# Supplementary Note: Side-chain swaps in a helical minibinder against an ArnR1-like winged helix-turn-helix protein

The site addressed here mixes greasy and charged chemistry. Aliphatic and aromatic side chains offer cover to a nonpolar binder surface, but acids and bases sit among them, so each binder residue must suit its immediate neighbors. The target is the ArnR1-like winged helix-turn-helix domain-containing protein from a Nitrososphaeraceae archaeon. Every structure and every binding effect below is computed, not measured.

Target sequence: MEVPGKHVKIIRHRGPHRENYEIVNDILQFVASKYNCNRAEVTFAASLTYGQQKRYMGFLTHMGLILISSESDYFKGYEISQLGRKYLQVFAEIEDDLRPAG

Starting binder sequence: RFRRILREIKEFLEEIISSGGSDEALNRLARLAKRYIRDATEAFAKTGSSDSAEKRFLAYVLKRAIDEGFDAYDEDD

This is the structural model for those sequences.
């Protein structure tokens, strides 16, 4: 997804592979935007493969950046944690410094 | 607190490099990455970005902690 003009939460990628911190940011931005989202919604919004979906959601839950907000036999919903919100704030301030400089 | 955190992370990264990534070091890294991501994020949010060199170092540390933690993360069945 591309947004013309000066960015407001613009997610930019160069080349076919995102680094882990970029994928984490993409997931967290979506999870913060919608209460109780599910894995399929995250997968679509953050352009994840099936393998990435399971591993990243498990990793982010383990690290405490997202929380399981509801779960049943047929549904698992996620919400962002306070630490996850802090991550988004920090990321917005340092994203240029996270890019490879060479 | 901020400078102590940076020193601990630097020392830990140097230990991992010198150990050649042993299984024990990787397991320890997975546990510590969770702590480092939290602590670096909170320290940066408190301090702001008034020191450009510290900001760039913190960004590098955060990137490395995520990469190493994710690579060491072993999801169970």
């Amino acid at each position: 997804m591309e947004v013309p003009g000066k960015h407001v939460k613009i997610i930019r990628h160069r080349g076919p592979h995102r680094e882990n911190y970029e994928i984490v940011n993409d997931i967290l931005q979506f999870v913060a935007s919608k209460y109780n989202c599910n894995r399929a919604e995250v997968t679509f919004a953050a352009s994840l493969t099936y393998g990435q979906q399971k591993r990243y959601m498990g990793f982010l839950t383990h690290m405490g950046l997202i929380l399981i907000s509801s779960e049943s036999d047929y549904f698992k919903g996620y919400e962002i944690s306070q630490l996850g919100r802090k991550y988004l704030q920090v990321f917005a301030e340092i994203e240029d410094d996270l890019r490879p400089a060479g | 607190r901020f400078r102590r955190i940076l020193r601990e992370i630097k020392e830990f990264l140097e230990e991992i490099i010198s150990s050649g990534g042993s299984d024990e070091a990787l397991n320890r890294l997975a546990r510590l990455a969770k702590r480092y991501i939290r602590d670096a994020t909170e320290a940066f949010a408190k301090t702001g970005s008034s020191d450009s060199a510290e900001k760039r170092f913190l960004a590098y540390v955060l990137k490395r902690a995520i990469d190493e933690g994710f690579d060491a993360y072993d999801e169970d069945d």

On the target, one stretch supplies Leu83, Lys86, Tyr87, Val90, Glu93, Ile94, Asp97 and Leu98. A second region supplies Glu19, Asn20, Tyr21, Arg55, Tyr56, Phe59, His62 and Met63. The 77-residue binder meets both with its second and third helices. Each variant is compared with the parent, the best design so far.

## Leucine in place of Phe44, arginine in place of Lys55

In the parent, Phe44 on helix 2 touches the target's Val90, Glu93 and Ile94. Lys55 on helix 3 hydrogen-bonds to the backbone of Glu93 and touches Ile94. If both swaps are engineered into this binder, the target is predicted to find it a much tighter partner, and they carry forward. Leu44 keeps Val90, while Arg55 forms a salt bridge with Asp97. That pairing of opposite charges may help, though the two swaps are not separated.

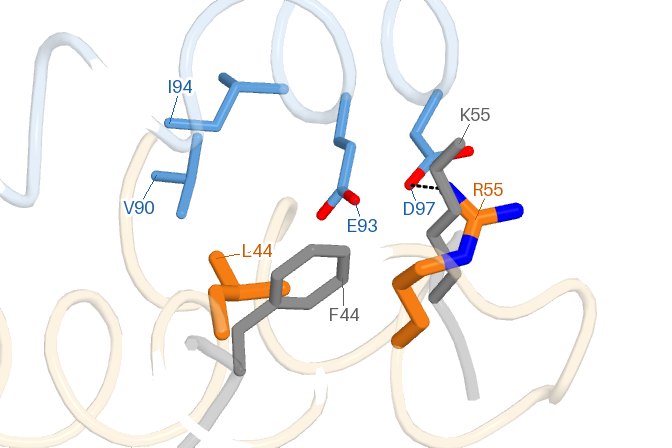
Old side chains in gray, new ones in orange and target residues in blue: leucine for Phe44 and arginine for Lys55, near Val90, Glu93, Ile94 and Asp97. Here and below, any dashes link polar atoms that lie close in one sampled model; only those that persist from model to model count as bonds in the text.

## Leucine in place of Ala59, methionine in place of Ile66

Both residues lie on helix 3. Ala59 touches Ile94; Ile66 touches Asn20, Tyr21 and Tyr87. The binder bearing both swaps is predicted to engage the target far less tightly than the parent does, so the parent stands. Leu59 adds Leu98, and Met66 trades Asn20 and Tyr21 for Val24 and Phe59. Larger side chains may fit poorly here despite the added contacts, but neither swap is isolated.

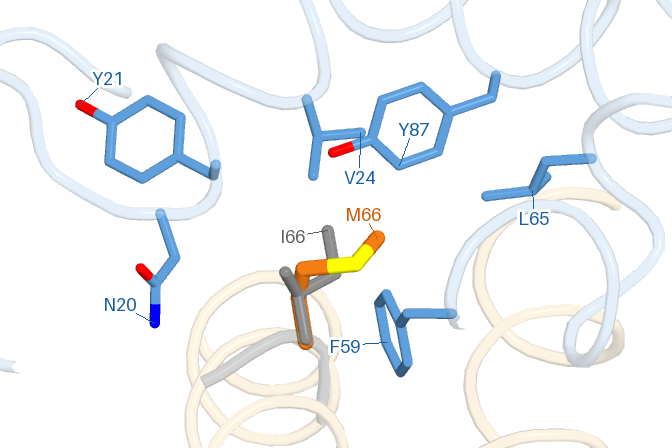
Methionine for Ile66, with Asn20, Tyr21, Val24, Phe59, Leu65 and Tyr87 of the target.

## Leucine in place of Ala59, asparagine in place of Asp67, leucine in place of Gly69

Ala59 touches Ile94. Asp67 hydrogen-bonds to Asn20 but sits close to Glu19, a like charge. Gly69 only grazes Phe59. Our calculations indicate that this trio disfavors complex formation, and the parent is kept. Asn67 now hydrogen-bonds to Glu19, Asn20 and Tyr21, and Leu69 rests on Phe59. Yet the pose shifts, and helix 2 loses contacts with Leu83 and Lys86. The added bulk at 59 and 69 may be responsible, although the trio is tested only together.

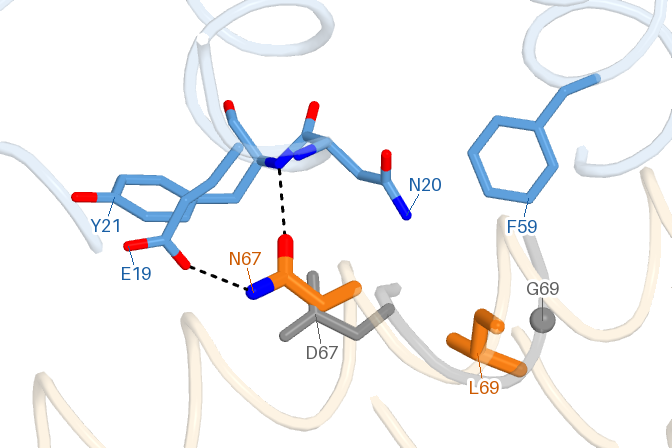
Asparagine for Asp67 and leucine for Gly69, beside Glu19, Asn20, Tyr21 and Phe59 of the target.

## Glutamine in place of Glu42, histidine in place of Arg55

Glu42 on helix 2 forms a salt bridge with Lys86, and the binder's Arg55 forms one with Asp97. For this variant, binding to the target probably persists about unchanged by prediction, and the parent is retained. Gln42, being neutral, gives up its salt bridge. His55 hydrogen-bonds to Asp97 and touches Glu93, a polar link that may offset part of what is lost.

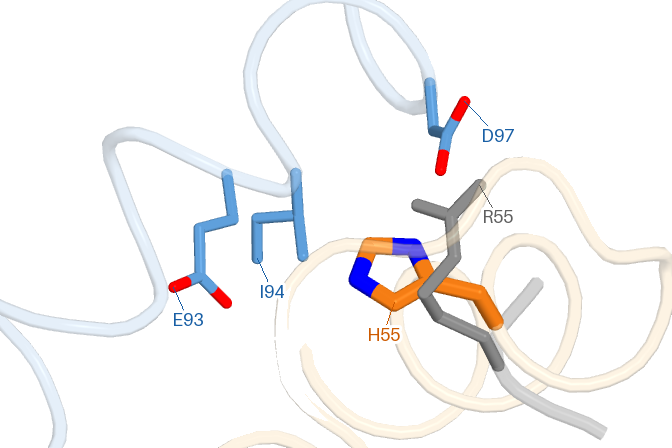
Histidine for the binder's Arg55, near Glu93, Ile94 and Asp97.

## Serine in place of Arg1, aspartate in place of Glu8

Arg1 lies in the loop at the chain's start and Glu8 on helix 1; neither has a steady contact with the target. The predicted binding outcome, with the parent as the point of comparison, is a gain, and both swaps carry forward. Ser1 and Asp8 make no steady contact either, so the interface does not explain the result.

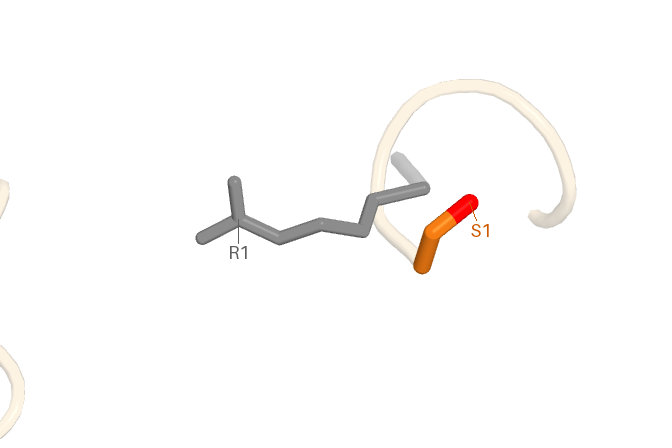
Serine for Arg1, with no target residue close by.

## Methionine in place of Lys34, isoleucine in place of Ala59

Lys34, on helix 2, hydrogen-bonds to the backbone of His62 and touches Met63. Ala59 touches Ile94 and Leu98. If these swaps are engineered into this binder, the target is predicted to find it a much looser partner; neither is carried forward. Met34 has no steady contact, while Ile59 meets the same two residues as alanine did. Ile37 also loses Met63, and Thr41 loses Leu83 and Tyr87. Methionine cannot replace lysine's hydrogen bond, a likely part of the cost.

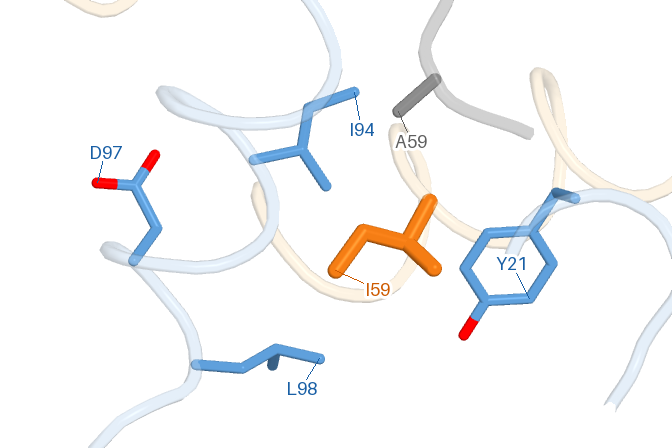
Isoleucine for Ala59, with Tyr21, Ile94, Asp97 and Leu98 of the target.

## Alanine in place of Lys34, asparagine in place of Asp67

Here Lys34 again holds the His62 backbone and Met63, and Asp67 bonds to Asn20 beside the like-charged Glu19. The binder bearing both swaps is predicted to engage the target less tightly than the parent does, and the parent stays. Ala34 keeps only Met63. Asn67 hydrogen-bonds to Glu19, Asn20 and Tyr21. Alanine has no polar group to replace the lysine's bond, which may outweigh the new bonds at 67.

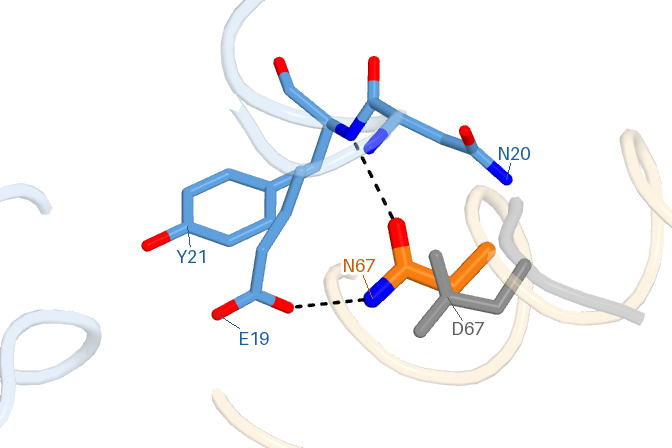
Asparagine for Asp67, facing Glu19, Asn20 and Tyr21.

## Arginine in place of Lys63, methionine in place of Gly69

Lys63 on helix 3 touches Tyr21 and Leu98, and Gly69 only skims Phe59. Our calculations indicate that this pair strongly disfavors complex formation, leaving the parent in place. Arg63 keeps Tyr21 but not Leu98, and Met69 covers Phe59. The pose shifts: helix 1 approaches Lys86 and Ile94, while Lys34 and Ile37 lose Met63. Since the charge at 63 is unchanged, size may matter more, at either position.

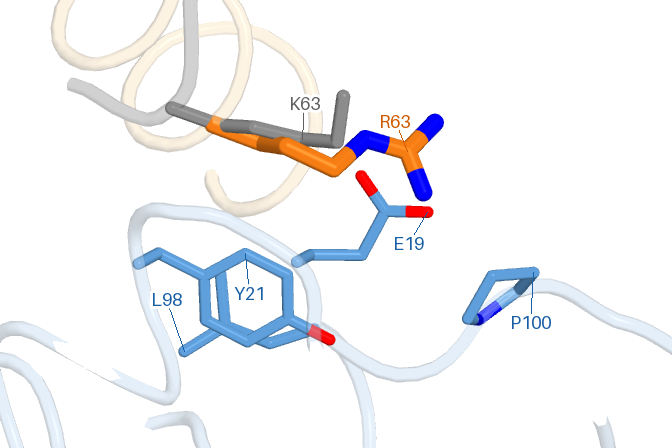
Arginine for Lys63, with Glu19, Tyr21, Leu98 and Pro100 of the target.

## Leucine in place of Glu15, serine in place of Gly20, asparagine in place of Asp67

Glu15 on helix 1 and Gly20 in the following loop have no steady contact with the target. Asp67 bonds to Asn20 with Glu19 close by. For this variant, binding to the target probably improves by prediction, and all three swaps carry forward. Leu15 and Ser20 remain out of contact. Asn67 hydrogen-bonds to Glu19 and to Asn20 and Tyr21, and Ile66 gains Val24. Removing a negative charge beside Glu19 plausibly helps, though the other two swaps may contribute.

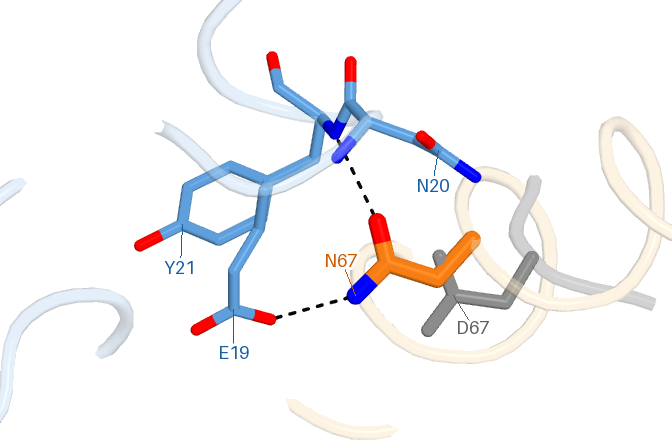
Asparagine for Asp67, alongside Glu19, Asn20 and Tyr21 of the target.

## Aspartate in place of Glu14, asparagine in place of Asp23

Glu14 on helix 1 and Asp23 on helix 2 both lack steady target contacts. The predicted binding outcome, with the parent as the point of comparison, is a heavy loss, and neither swap is kept. The new residues touch nothing steadily, and the only change at the interface is that Leu44 loses Ile94. That is too little to account for the size of the drop.

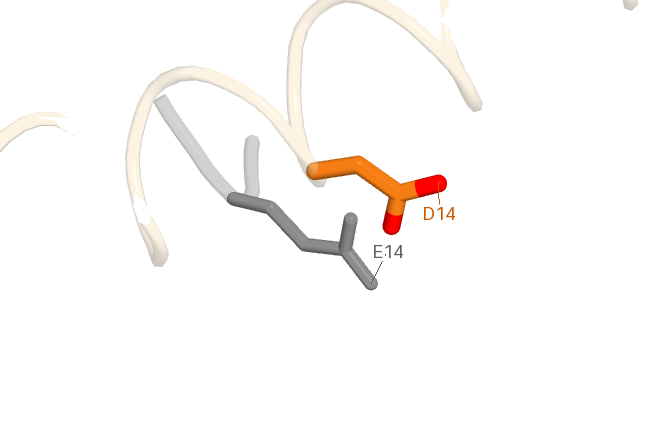
Aspartate for Glu14, with no target residue within reach.

## Leucine in place of Ala59, methionine in place of Ile66, alanine in place of Asp74

Ala59 touches Ile94, and Ile66 touches Tyr21, Val24 and Tyr87. Asp74, in the loop after helix 3, has no steady contact. If this trio is engineered into the binder, the target is predicted to find it a far looser partner, and the parent remains. Leu59 reaches Phe91, Ile94 and Glu95; Met66 keeps its neighbors and adds Phe59; Ala74 comes only marginally near the target's Arg55. The pose shifts, and Lys63 loses Leu98. Extra bulk at 59 may contribute.

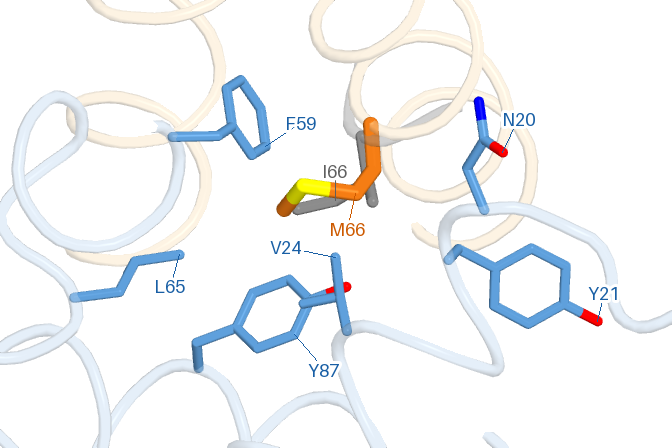
Methionine for Ile66, among Asn20, Tyr21, Val24, Phe59, Leu65 and Tyr87.

## Methionine in place of Ile37, isoleucine in place of Arg55, tryptophan in place of Phe70

Ile37 on helix 2 touches Met63 and Leu65, and the binder's Arg55 touches Ile94. Phe70 on helix 3 touches Asn20, Tyr56, Phe59 and the target's Arg55. The binder bearing these swaps is predicted to engage the target far less tightly than the parent does; none is adopted. Trp70 keeps every phenylalanine contact and Ile55 adds Asp97, but Met37 loses its own. The pose shifts, and Lys34 lets go of His62 and Met63. Tryptophan's larger size may be one cause among three candidates.

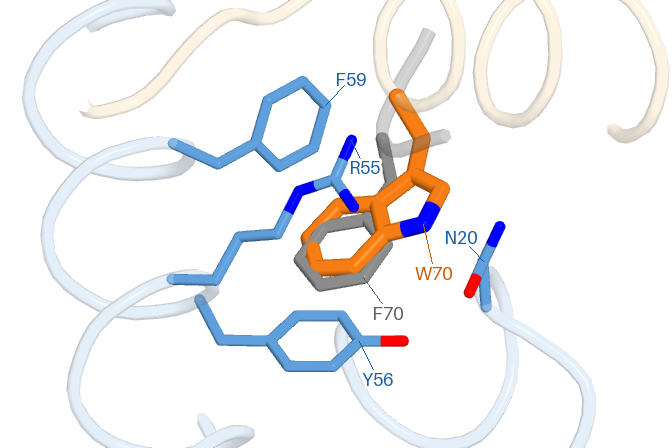
Tryptophan for Phe70, with Asn20, Arg55, Tyr56 and Phe59 of the target.

## Tryptophan in place of Ala45, glutamate in place of Phe70

Ala45, in the loop after helix 2, only brushes Val90. Phe70 covers Asn20, Arg55, Tyr56 and Phe59 of the target. Our calculations indicate that this pair strongly disfavors complex formation, and the parent is unchanged. Trp45 touches Lys86 and Val90 and hydrogen-bonds to Gln89. Glu70 forms a salt bridge with the target's Arg55 and hydrogen-bonds to Asn20. A charged side chain against aromatic Tyr56 and Phe59 may cost more than these bonds return.

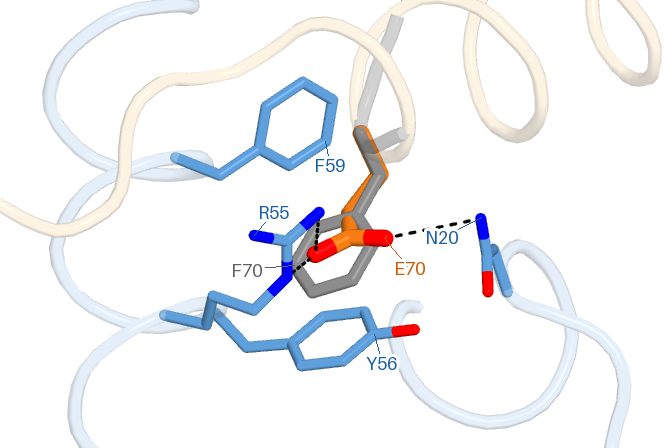
Glutamate for Phe70, against Asn20, Arg55, Tyr56 and Phe59 of the target.

## Glutamate in place of Ser19, leucine in place of Gly69

Ser19, in the loop after helix 1, has no steady contact, and Gly69 just meets Phe59. For this variant, binding to the target probably deteriorates sharply by prediction, so the parent holds. The binder's new Glu19 comes only marginally near His62 and Met63, while Leu69 covers Phe59 and Met63. The pose shifts, and Lys34 and Ile37 lose Met63. A bulky side chain in place of glycine may force that movement.

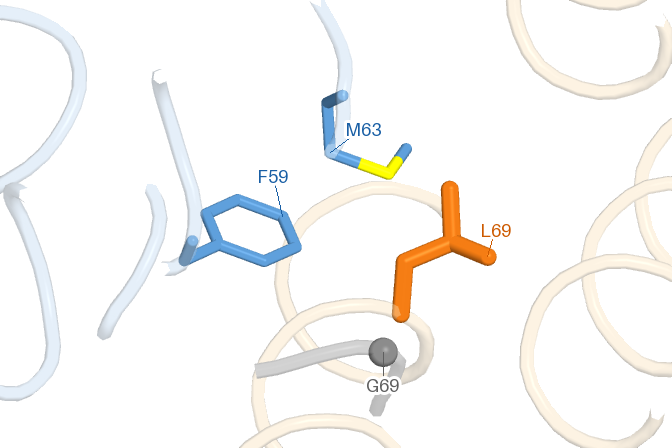
Leucine for Gly69, near Phe59 and Met63 of the target.

## Methionine in place of Ile5, leucine in place of Ile16

Both isoleucines lie on helix 1 without steady target contacts. The predicted binding outcome, with the parent as the point of comparison, is a loss, and the parent is kept. Met5 and Leu16 stay out of contact; Asn67 merely packs less closely against Asn20. The contacts leave the result unexplained.

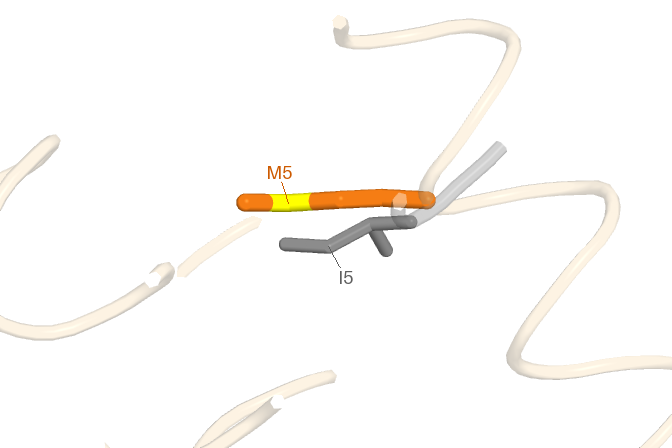
Methionine for Ile5, with no target residue nearby.

## Leucine in place of Ile37, methionine in place of Ala59

Ile37 touches Met63 and Leu65, and Ala59 touches Ile94. If both swaps are engineered into this binder, the target is predicted to find it a much looser partner, and neither is carried forward. Leu37 keeps its contacts and adds Tyr87. Met59 spreads over Phe91, Ile94, Glu95 and Leu98, while Lys63 loses Leu98. The longer side chain at 59 may disturb its surroundings.

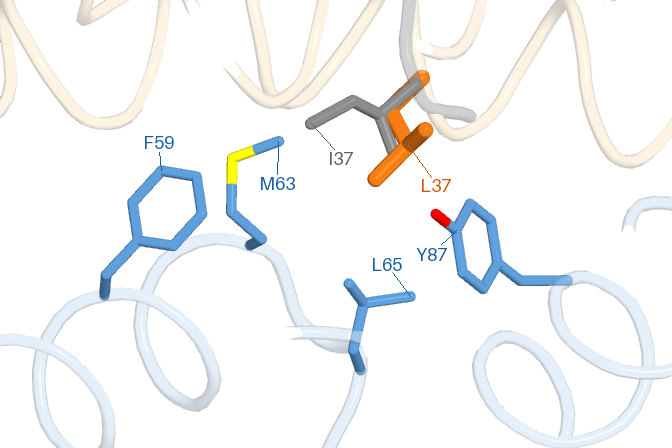
Leucine for Ile37, with Phe59, Met63, Leu65 and Tyr87 of the target.

## The final design

The best design carries Ser1, Asp8, Leu15, Ser20, Leu44, Arg55 and Asn67, and is predicted to bind far more tightly than the start.

Final binder sequence: SFRRILRDIKEFLELIISSSGSDEALNRLARLAKRYIRDATEALAKTGSSDSAERRFLAYVLKRAINEGFDAYDEDD

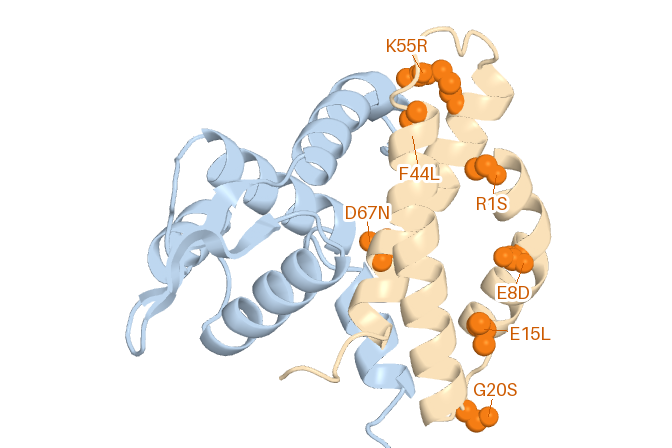
The whole final complex, with the target pale blue, the binder pale orange and the side chains that differ from the start as orange spheres.

## What this target wants from a binder

The predictions favor lysine at 34, where it bonds to the His62 backbone; both replacements lose that bond and fare worse, though each has a companion swap. They favor isoleucine at 37 and 66, with the same reservation. Position 59, facing Ile94, seems to want a small residue: leucine, isoleucine and methionine all appear only in losing combinations. Gly69 likewise tolerates no tested bulk, even when Phe59 gains cover.

Phenylalanine suits position 70, against Tyr56 and Phe59; glutamate and tryptophan there both accompany large losses. Asparagine at 67 suits Glu19, Asn20 and Tyr21 better on chemical grounds than an acid does, but it appears in one winning and two losing combinations, so its benefit is not isolated. Leucine at 44 and arginine at 55 enter together with a large gain. Histidine at 55 looks tolerable, having come out about even alongside glutamine at 42.

What to avoid, then, is bulk at 59 and 69, charge against the aromatic pair, and loss of the lysine at 34. Contact counting alone is a poor guide: several losing variants gain contacts, and swaps far from the interface also shift the predictions, without a visible cause.